User: How does the starting nanobody sit on its target, the transcription antitermination factor NusG from Breoghania corrubedonensis?

Target: MEKRWYVIRANPRCERRAIVSLAEAGIEAFCPMQQVRRKRVICGKRRTKDVEMSLFSGYVFVAFPADDLAFGAARKCDGVAQFIAAHGRPVEIRADRVEALQVAQDMGMFDFRKARQRVQFEIGEQVVIRSGWLDGQEATVEVINSKTVGVSLGTGLRVVVDAEGVERAA

Starting design: QVQLVESGGGLVQAGGSLRLSCAASGSDFDLYHWGWYRQAPGKQRDFLAVIFINGSTIYADSVKGRFTISRDNAKNTAYLQMNSLKVEDTAVYYCAALRDLLELSIYWGQGTQVTVSS

Computed backbone of the complex, before any changes:
Amino acid sequence: MEKRWYVIRANPRCERRAIVSLAEAGIEAFCPMQQVRRKRVICGKRRTKDVEMSLFSGYVFVAFPADDLAFGAARKCDGVAQFIAAHGRPVEIRADRVEALQVAQDMGMFDFRKARQRVQFEIGEQVVIRSGWLDGQEATVEVINSKTVGVSLGTGLRVVVDAEGVERAA
Amino acid sequence: QVQLVESGGGLVQAGGSLRLSCAASGSDFDLYHWGWYRQAPGKQRDFLAVIFINGSTIYADSVKGRFTISRDNAKNTAYLQMNSLKVEDTAVYYCAALRDLLELSIYWGQGTQVTVSS
Repeated sequence: MEKRWYVIRANPRCERRAIVSLAEAGIEAFCPMQQVRRKRVICGKRRTKDVEMSLFSGYVFVAFPADDLAFGAARKCDGVAQFIAAHGRPVEIRADRVEALQVAQDMGMFDFRKARQRVQFEIGEQVVIRSGWLDGQEATVEVINSKTVGVSLGTGLRVVVDAEGVERAA
Repeated sequence: QVQLVESGGGLVQAGGSLRLSCAASGSDFDLYHWGWYRQAPGKQRDFLAVIFINGSTIYADSVKGRFTISRDNAKNTAYLQMNSLKVEDTAVYYCAALRDLLELSIYWGQGTQVTVSS
């Protein structure tokens, strides 16, 4: 079956509701999901919790048969705000790009639970090392990776440290 | 562009082993994550395993412990070692190369048939 893919903007925090509503209308939808580990304060205690959330917040991919582009039906679905459009027409996304996202999800490429979830620092930012015998040492962020940051100690000396082992300087 | 050719499929008795190969053309084999999928008649394509650029691996629960994915960058080839084969493993096996999330480039081989007889 030939399918054409488009993108809708879901109402804020309504991606799952939009997917359900689209499915009830017979419209195929895909929302790539990431796996992350979040720190929460619950009842005054810090807890680490695994969370599944949209990879592209507020966006859902939708597919139609090439001979039945039911844009109107999709717009009426609960949780759907609008199509992403150019010149008043919904923008088609290449099907092989959507497939690559589906394959990447299958392969676990959006599972960030073991990595530092997001780089919280910017290049040039001042940080303080909070691990090992360098504890308390000030440094400048020069390189940002998924789990580590490369920092300069101000003499041309560079070290690579875990991102969890540094804090922004006050 | 990368082109992928699977080989090593065939007929095997249950409990047996096969080694699938996926030979790639091109000089950028090192820049891909390599995966294996299979598809039985009338079923959706199932993810089996991936080996990442850095050599780490992930397996689907259905094949963990029985299948081993590997890569040989010098030969531009990815492998799937399949042990303790079951009739349920009968399918067409596909290799896949995924390069870069920013470009979202996916390439598939033509498939190789694996048939497991009881």

Expert: Numbering runs sequentially along each chain, not by an antibody scheme. All structures and outcomes here are computed, not measured.

The nanobody covers a target helix and the following loop. Its CDR3 residues Leu98, Leu104 and Ile106 lie along the helix, while His33 and Val50 meet the target's Met109 and Met107, respectively. In the framework, Phe47 and Trp108 add packing, Tyr37 hydrogen-bonds to target Asp106, and Arg45 forms a salt bridge with target Glu99.

User: Briefly, what does the binder mutation Phe52Tyr do to binding?

Expert: It greatly improves predicted binding. In CDR2, Phe52 only grazes target Met107 and Met109. Tyrosine packs against Met109 and hydrogen-bonds to the Met107 backbone as the pose shifts, so its hydroxyl probably anchors the ring. This becomes the working design, the basis for comparison.

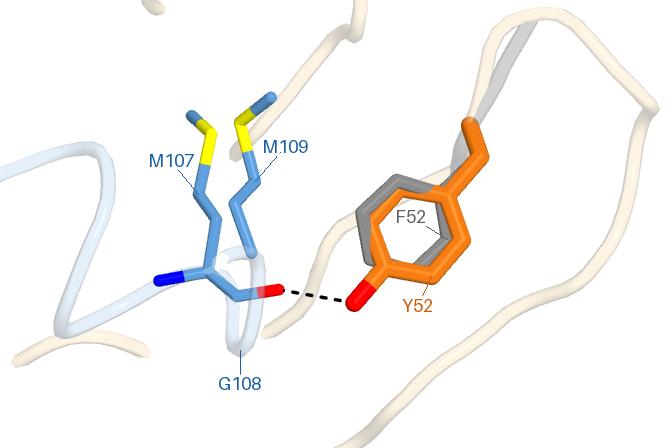
Phe52Tyr beside target Met107, Gly108 and Met109, with the old side chain gray, the new orange and the target blue. Throughout, dashed lines are the polar contacts of just the one model drawn; only those that persist from model to model count as bonds in the text.

User: Rate Asp100Thr/Leu102Tyr as positive, negative or null for affinity.

Expert: Positive, by prediction. Neither CDR3 position holds a steady target contact before or after, so although the pose moves, the contacts don't explain the gain. Both mutations join the working design.

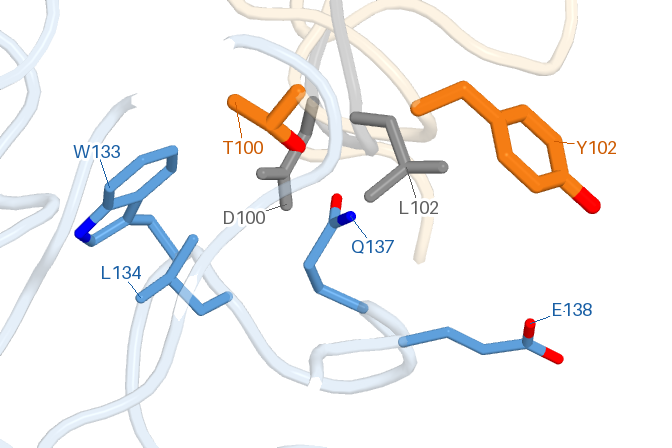
Asp100Thr/Leu102Tyr with target Trp133, Leu134 and Gln137.

User: Is the His33Tyr variant a weaker or stronger partner?

Expert: Apparently neither, in the model. Either ring packs on target Met109 from CDR1. The pose shifts, and binder Tyr52 gains a hydrogen bond to the target's Gly108 backbone while Leu98 loses target Ala100, perhaps an even trade. His33 stays.

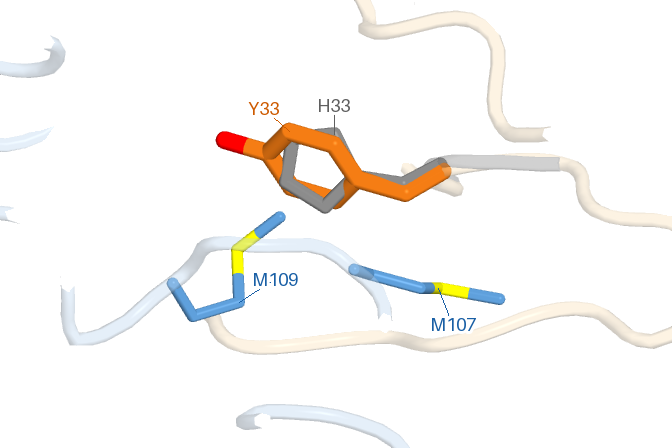
His33Tyr beside target Met107 and Met109.

User: True or false: Asn54Arg/Tyr102Ile/Leu104Tyr strengthens binding.

Expert: False; predicted binding gets weaker. Binder positions 54 and 102 make no steady contact either way. Leu104 packs on target Ala100 and Leu101, whereas tyrosine merely brushes Ala100 and Ala104. The bulky ring may fit the helix poorly, though it isn't tested alone.

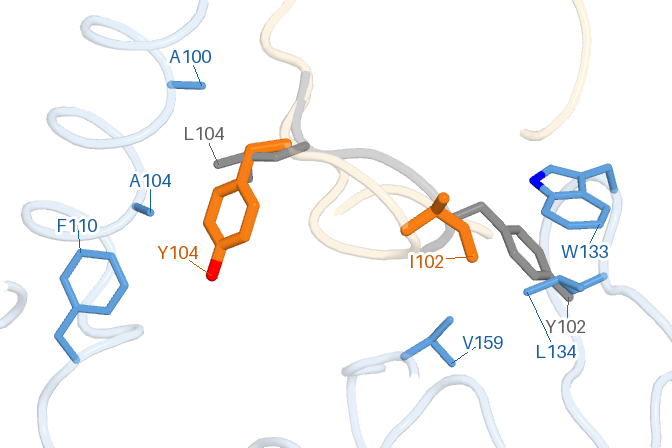
Leu104Tyr and Tyr102Ile with target Ala100, Ala104 and Phe110.

User: Is His33Ile/Gly35Arg/Tyr102Trp worth synthesizing for tighter binding?

Expert: No, it is predicted to bind far worse, with no reliable pose. Previously, His33 packs on target Met109, Gly35 just reaches target Met107, and Tyr102 has no stable partner. A long, charged arginine may not fit glycine's space, but the three effects can't be separated.

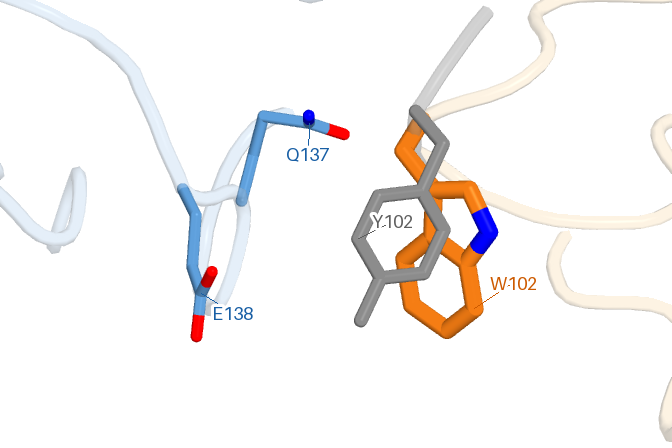
Tyr102Trp on the earlier pose, with target Gln137 and Glu138.

User: What does Tyr52Phe/Glu103Leu/Ile106Lys do to binding?

Expert: It severely impairs predicted binding, leaving no trustworthy pose. Phenylalanine lacks the hydroxyl for bonding to target Met107, and lysine puts a charge where Ile106 packs on target Glu99, Ala100 and Val103. Binder Glu103 has no steady contact to lose by now. The starting design docks with Phe52, so that reversal is probably not the whole cause.

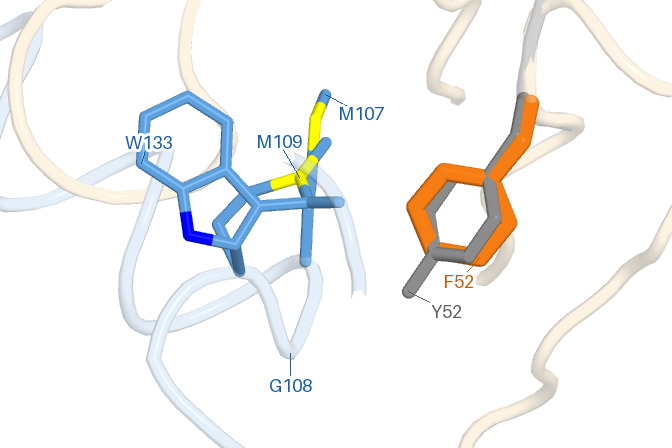
Tyr52Phe on the earlier pose, beside target Met107, Gly108 and Met109.

User: Is Leu104Ile/Ile106Val positive, negative or null?

Expert: Null, by prediction. Val106 keeps isoleucine's partners. Ile104 holds target Ala100 and swaps packing on target Leu101 for a backbone hydrogen bond to Arg97, while binder Leu98 loses Ala100. Similar branched, nonpolar side chains seem tolerated, but the working design is unchanged.

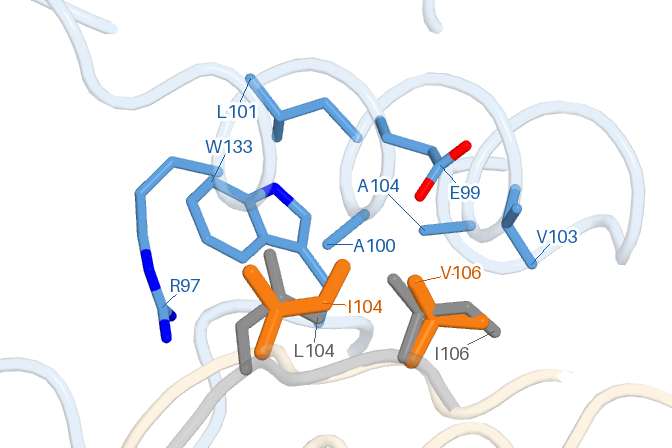
Leu104Ile/Ile106Val along target Arg97, Ala100 and Val103.

User: Does Val50Ile/Leu98Lys make a weaker or stronger partner?

Expert: Much weaker, the model suggests, and no dependable pose emerges. Val50 normally rests on target Met107, and Leu98 on target Ala100, Ala104 and Met107. Burying lysine's charge in that nonpolar patch is a plausible cause, though the larger isoleucine could contribute.

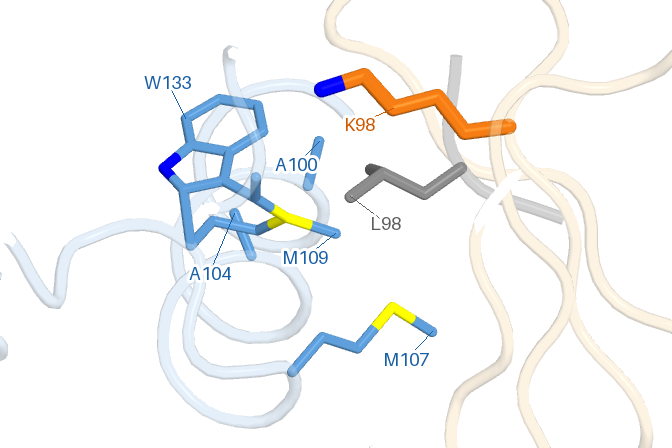
Leu98Lys on the earlier pose, among target Ala100, Ala104 and Met107.

User: True or false: Tyr52Leu/Leu98Phe/Thr100Asn tightens binding.

Expert: False; it is expected to weaken. Leu52 loses the hydrogen bond and only skims the target's methionines. Phe98 trades target Ala100 for Met109, and binder position 100 still has no steady contact. In the shifted pose, binder Leu101 and Leu104 pick up target Phe110 and Arg97, respectively, but Phe47 loses Met107. The missing hydroxyl is one likely contributor.

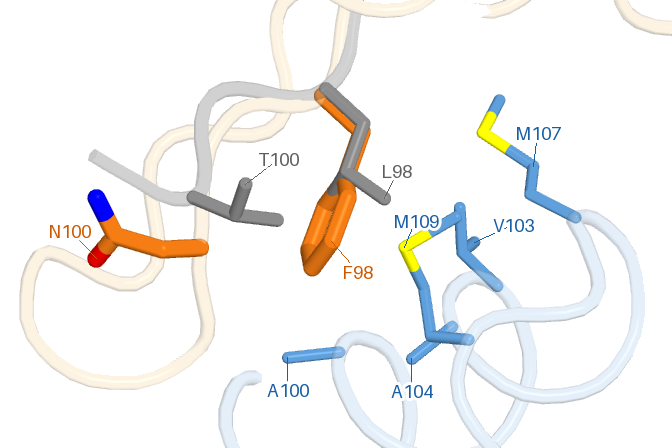
Leu98Phe and Thr100Asn with target Ala104, Met107 and Met109.

User: Would His33Gly/Leu104Asn be worth making?

Expert: No, predicted binding is far worse, without a credible pose. Glycine removes the ring lying on target Met109, and asparagine puts a polar amide where leucine covers target Ala100 and Leu101. Either loss of packing could matter.

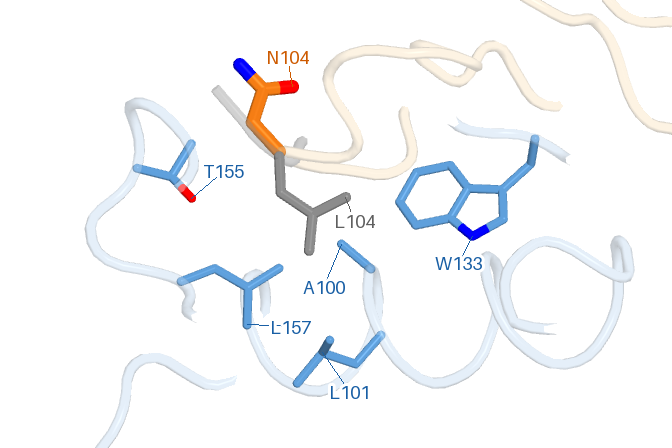
Leu104Asn on the earlier pose, beside target Ala100 and Leu101.

User: How does Val50Arg/Asn54Arg affect binding?

Expert: It sharply impairs predicted binding, and the pose becomes uncertain. Val50 sits against target Met107, while Asn54 has no steady partner. An earlier design containing Arg54 still docks, so suspicion falls on Arg50, probably too large and charged for that spot.

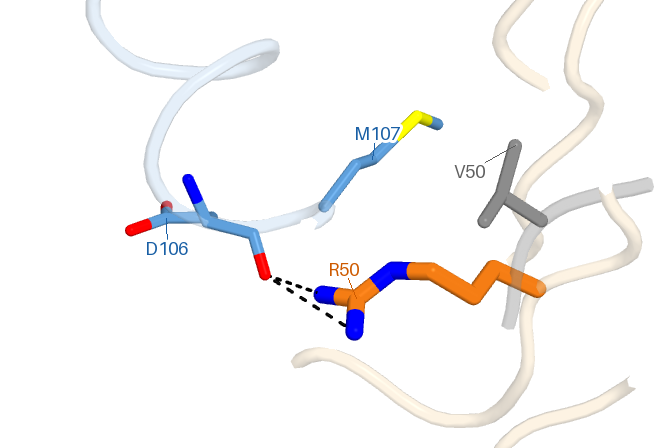
Val50Arg beside target Asp106 and Met107.

User: How would you rate His33Phe/Ile106Glu for affinity?

Expert: Strongly negative in the prediction, with no convincing pose. Phenylalanine resembles the tolerated tyrosine at binder position 33, so Glu106 is the likelier cause. It replaces nonpolar packing on the helix with a negative charge near the target's own Glu99.

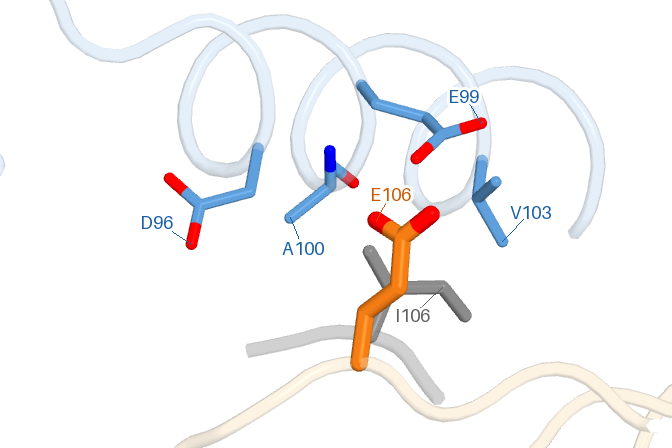
Ile106Glu on the earlier pose, near target Glu99, Ala100 and Val103.

User: Is Leu101Ile/Tyr102Glu weaker or stronger?

Expert: Neither, as modelled. Both CDR3 positions begin without steady contacts. After a pose shift, both brush target Asp135, and Glu102 also grazes Gly136 and Gln137. Such glancing contacts seem to add little, and neither mutation is kept.

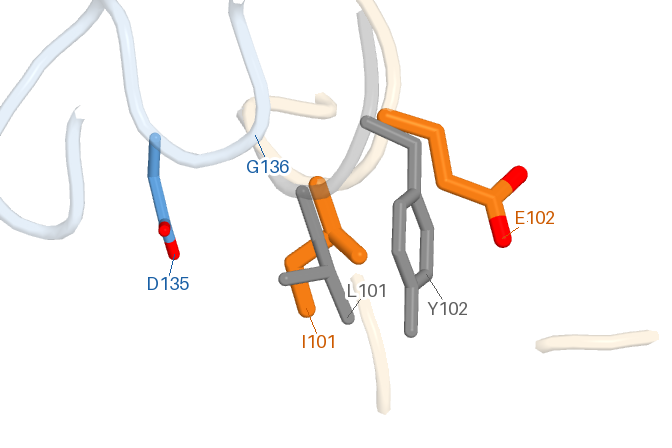
Leu101Ile/Tyr102Glu near target Asp135 and Gly136.

User: True or false: Tyr52Leu alone strengthens binding.

Expert: False; computed binding is weaker. Leucine still packs on target Met109 but cannot hydrogen-bond to the Met107 backbone. Together with the phenylalanine comparison, this suggests that nonpolar packing alone cannot match tyrosine here.

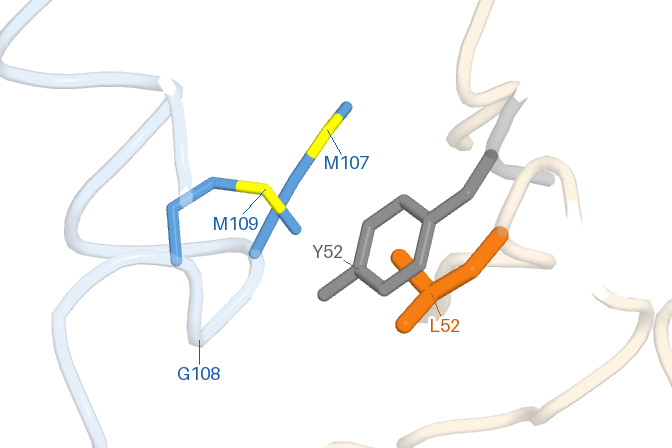
Tyr52Leu beside target Met107, Gly108 and Met109.

User: Is Leu101Val worth synthesizing?

Expert: Probably not; predicted binding is essentially unchanged. Neither side chain engages the target steadily, so shortening this one seems to cost nothing. The binder keeps Leu101.

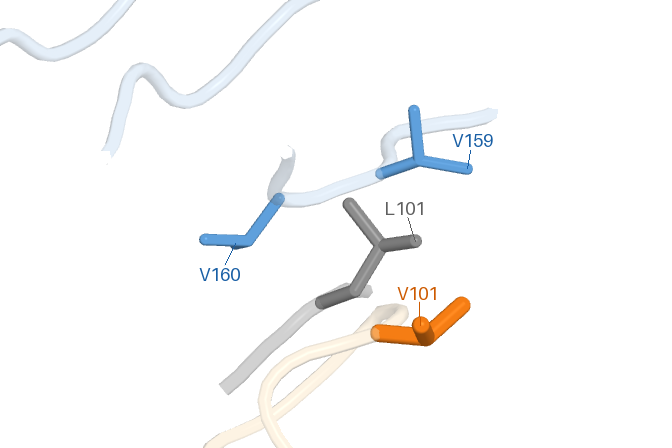
Leu101Val with target Val159 and Val160.

User: Briefly, Leu101Pro/Leu104Ile and binding?

Expert: The pair impairs predicted binding. Pro101 makes no steady contact, like the leucine it replaces, while Ile104 packs on target Arg97 instead of Ala100 and Leu101. Since Ile104 is tolerated alongside Val106, proline's rigid backbone may be reshaping CDR3.

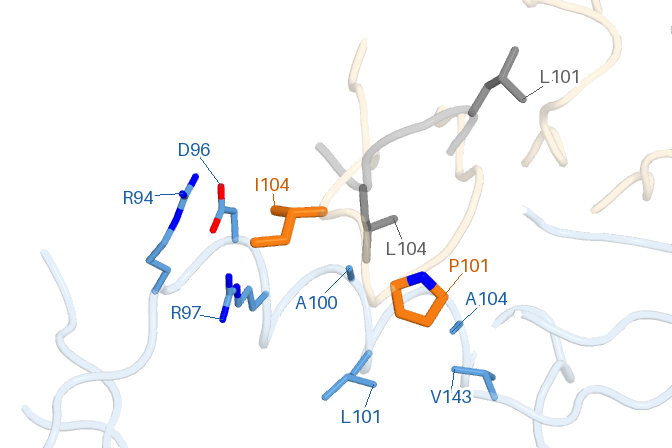
Leu101Pro/Leu104Ile with target Arg97, Ala100 and Leu101.

User: Rate Trp34Met/Ile58Arg/Tyr102Asp for affinity.

Expert: Positive, by prediction. In CDR2, Ile58 scarcely reaches target Met107, whereas arginine packs on target Gly108 and forms a salt bridge with Asp111, despite the like charge of target Arg113 nearby. Met34 grazes Met107 as tryptophan does, and binder position 102 remains without steady contact. The salt bridge is the most evident explanation, but the pose shifts and no mutation is isolated. All three enter the working design.

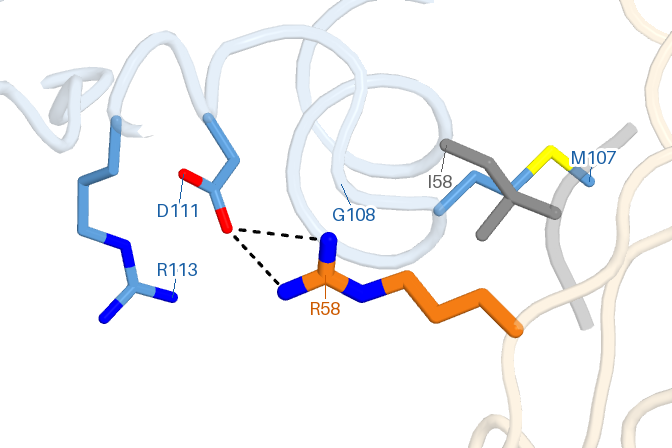
Ile58Arg with target Gly108, Asp111 and Arg113.

User: Which design comes out best overall?

Expert: That one, which differs from the start by Trp34Met/Phe52Tyr/Ile58Arg/Asp100Thr/Leu102Asp. Its predicted binding is far better than the start's, and its modelled interface is moderately confident.

Final design: QVQLVESGGGLVQAGGSLRLSCAASGSDFDLYHMGWYRQAPGKQRDFLAVIYINGSTRYADSVKGRFTISRDNAKNTAYLQMNSLKVEDTAVYYCAALRTLDELSIYWGQGTQVTVSS

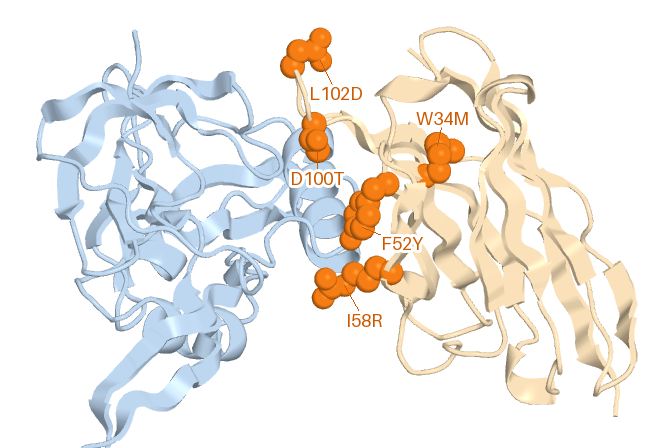
The final complex, with the target pale blue, the binder pale orange and side chains that differ from the start as orange spheres.

User: What does this target want from a binder?

Expert: The predictions favor nonpolar cover for the target's Ala100, Val103, Ala104 and Met107, supplied by branched side chains at binder positions 50, 98, 104 and 106. The binder's Tyr37, Arg45, Phe47 and Trp108 complete that surface, with polar links to target Glu99 and Asp106, though none is varied here.

Against the target's loop, the clearest preference is tyrosine at binder position 52, bonding to the Met107 backbone. Histidine or tyrosine at 33 covers Met109, and arginine at 58 appears useful for reaching Asp111. Binder position 102 accepts varied chemistry, and 101 accepts leucine, isoleucine or valine.

The predictions disfavor designs with charges at binder positions 35, 50, 98 or 106, asparagine or tyrosine at 104, glycine or isoleucine at 33, or proline at 101. Those warnings come from combined mutations, so each is less certain than the case for keeping Tyr52.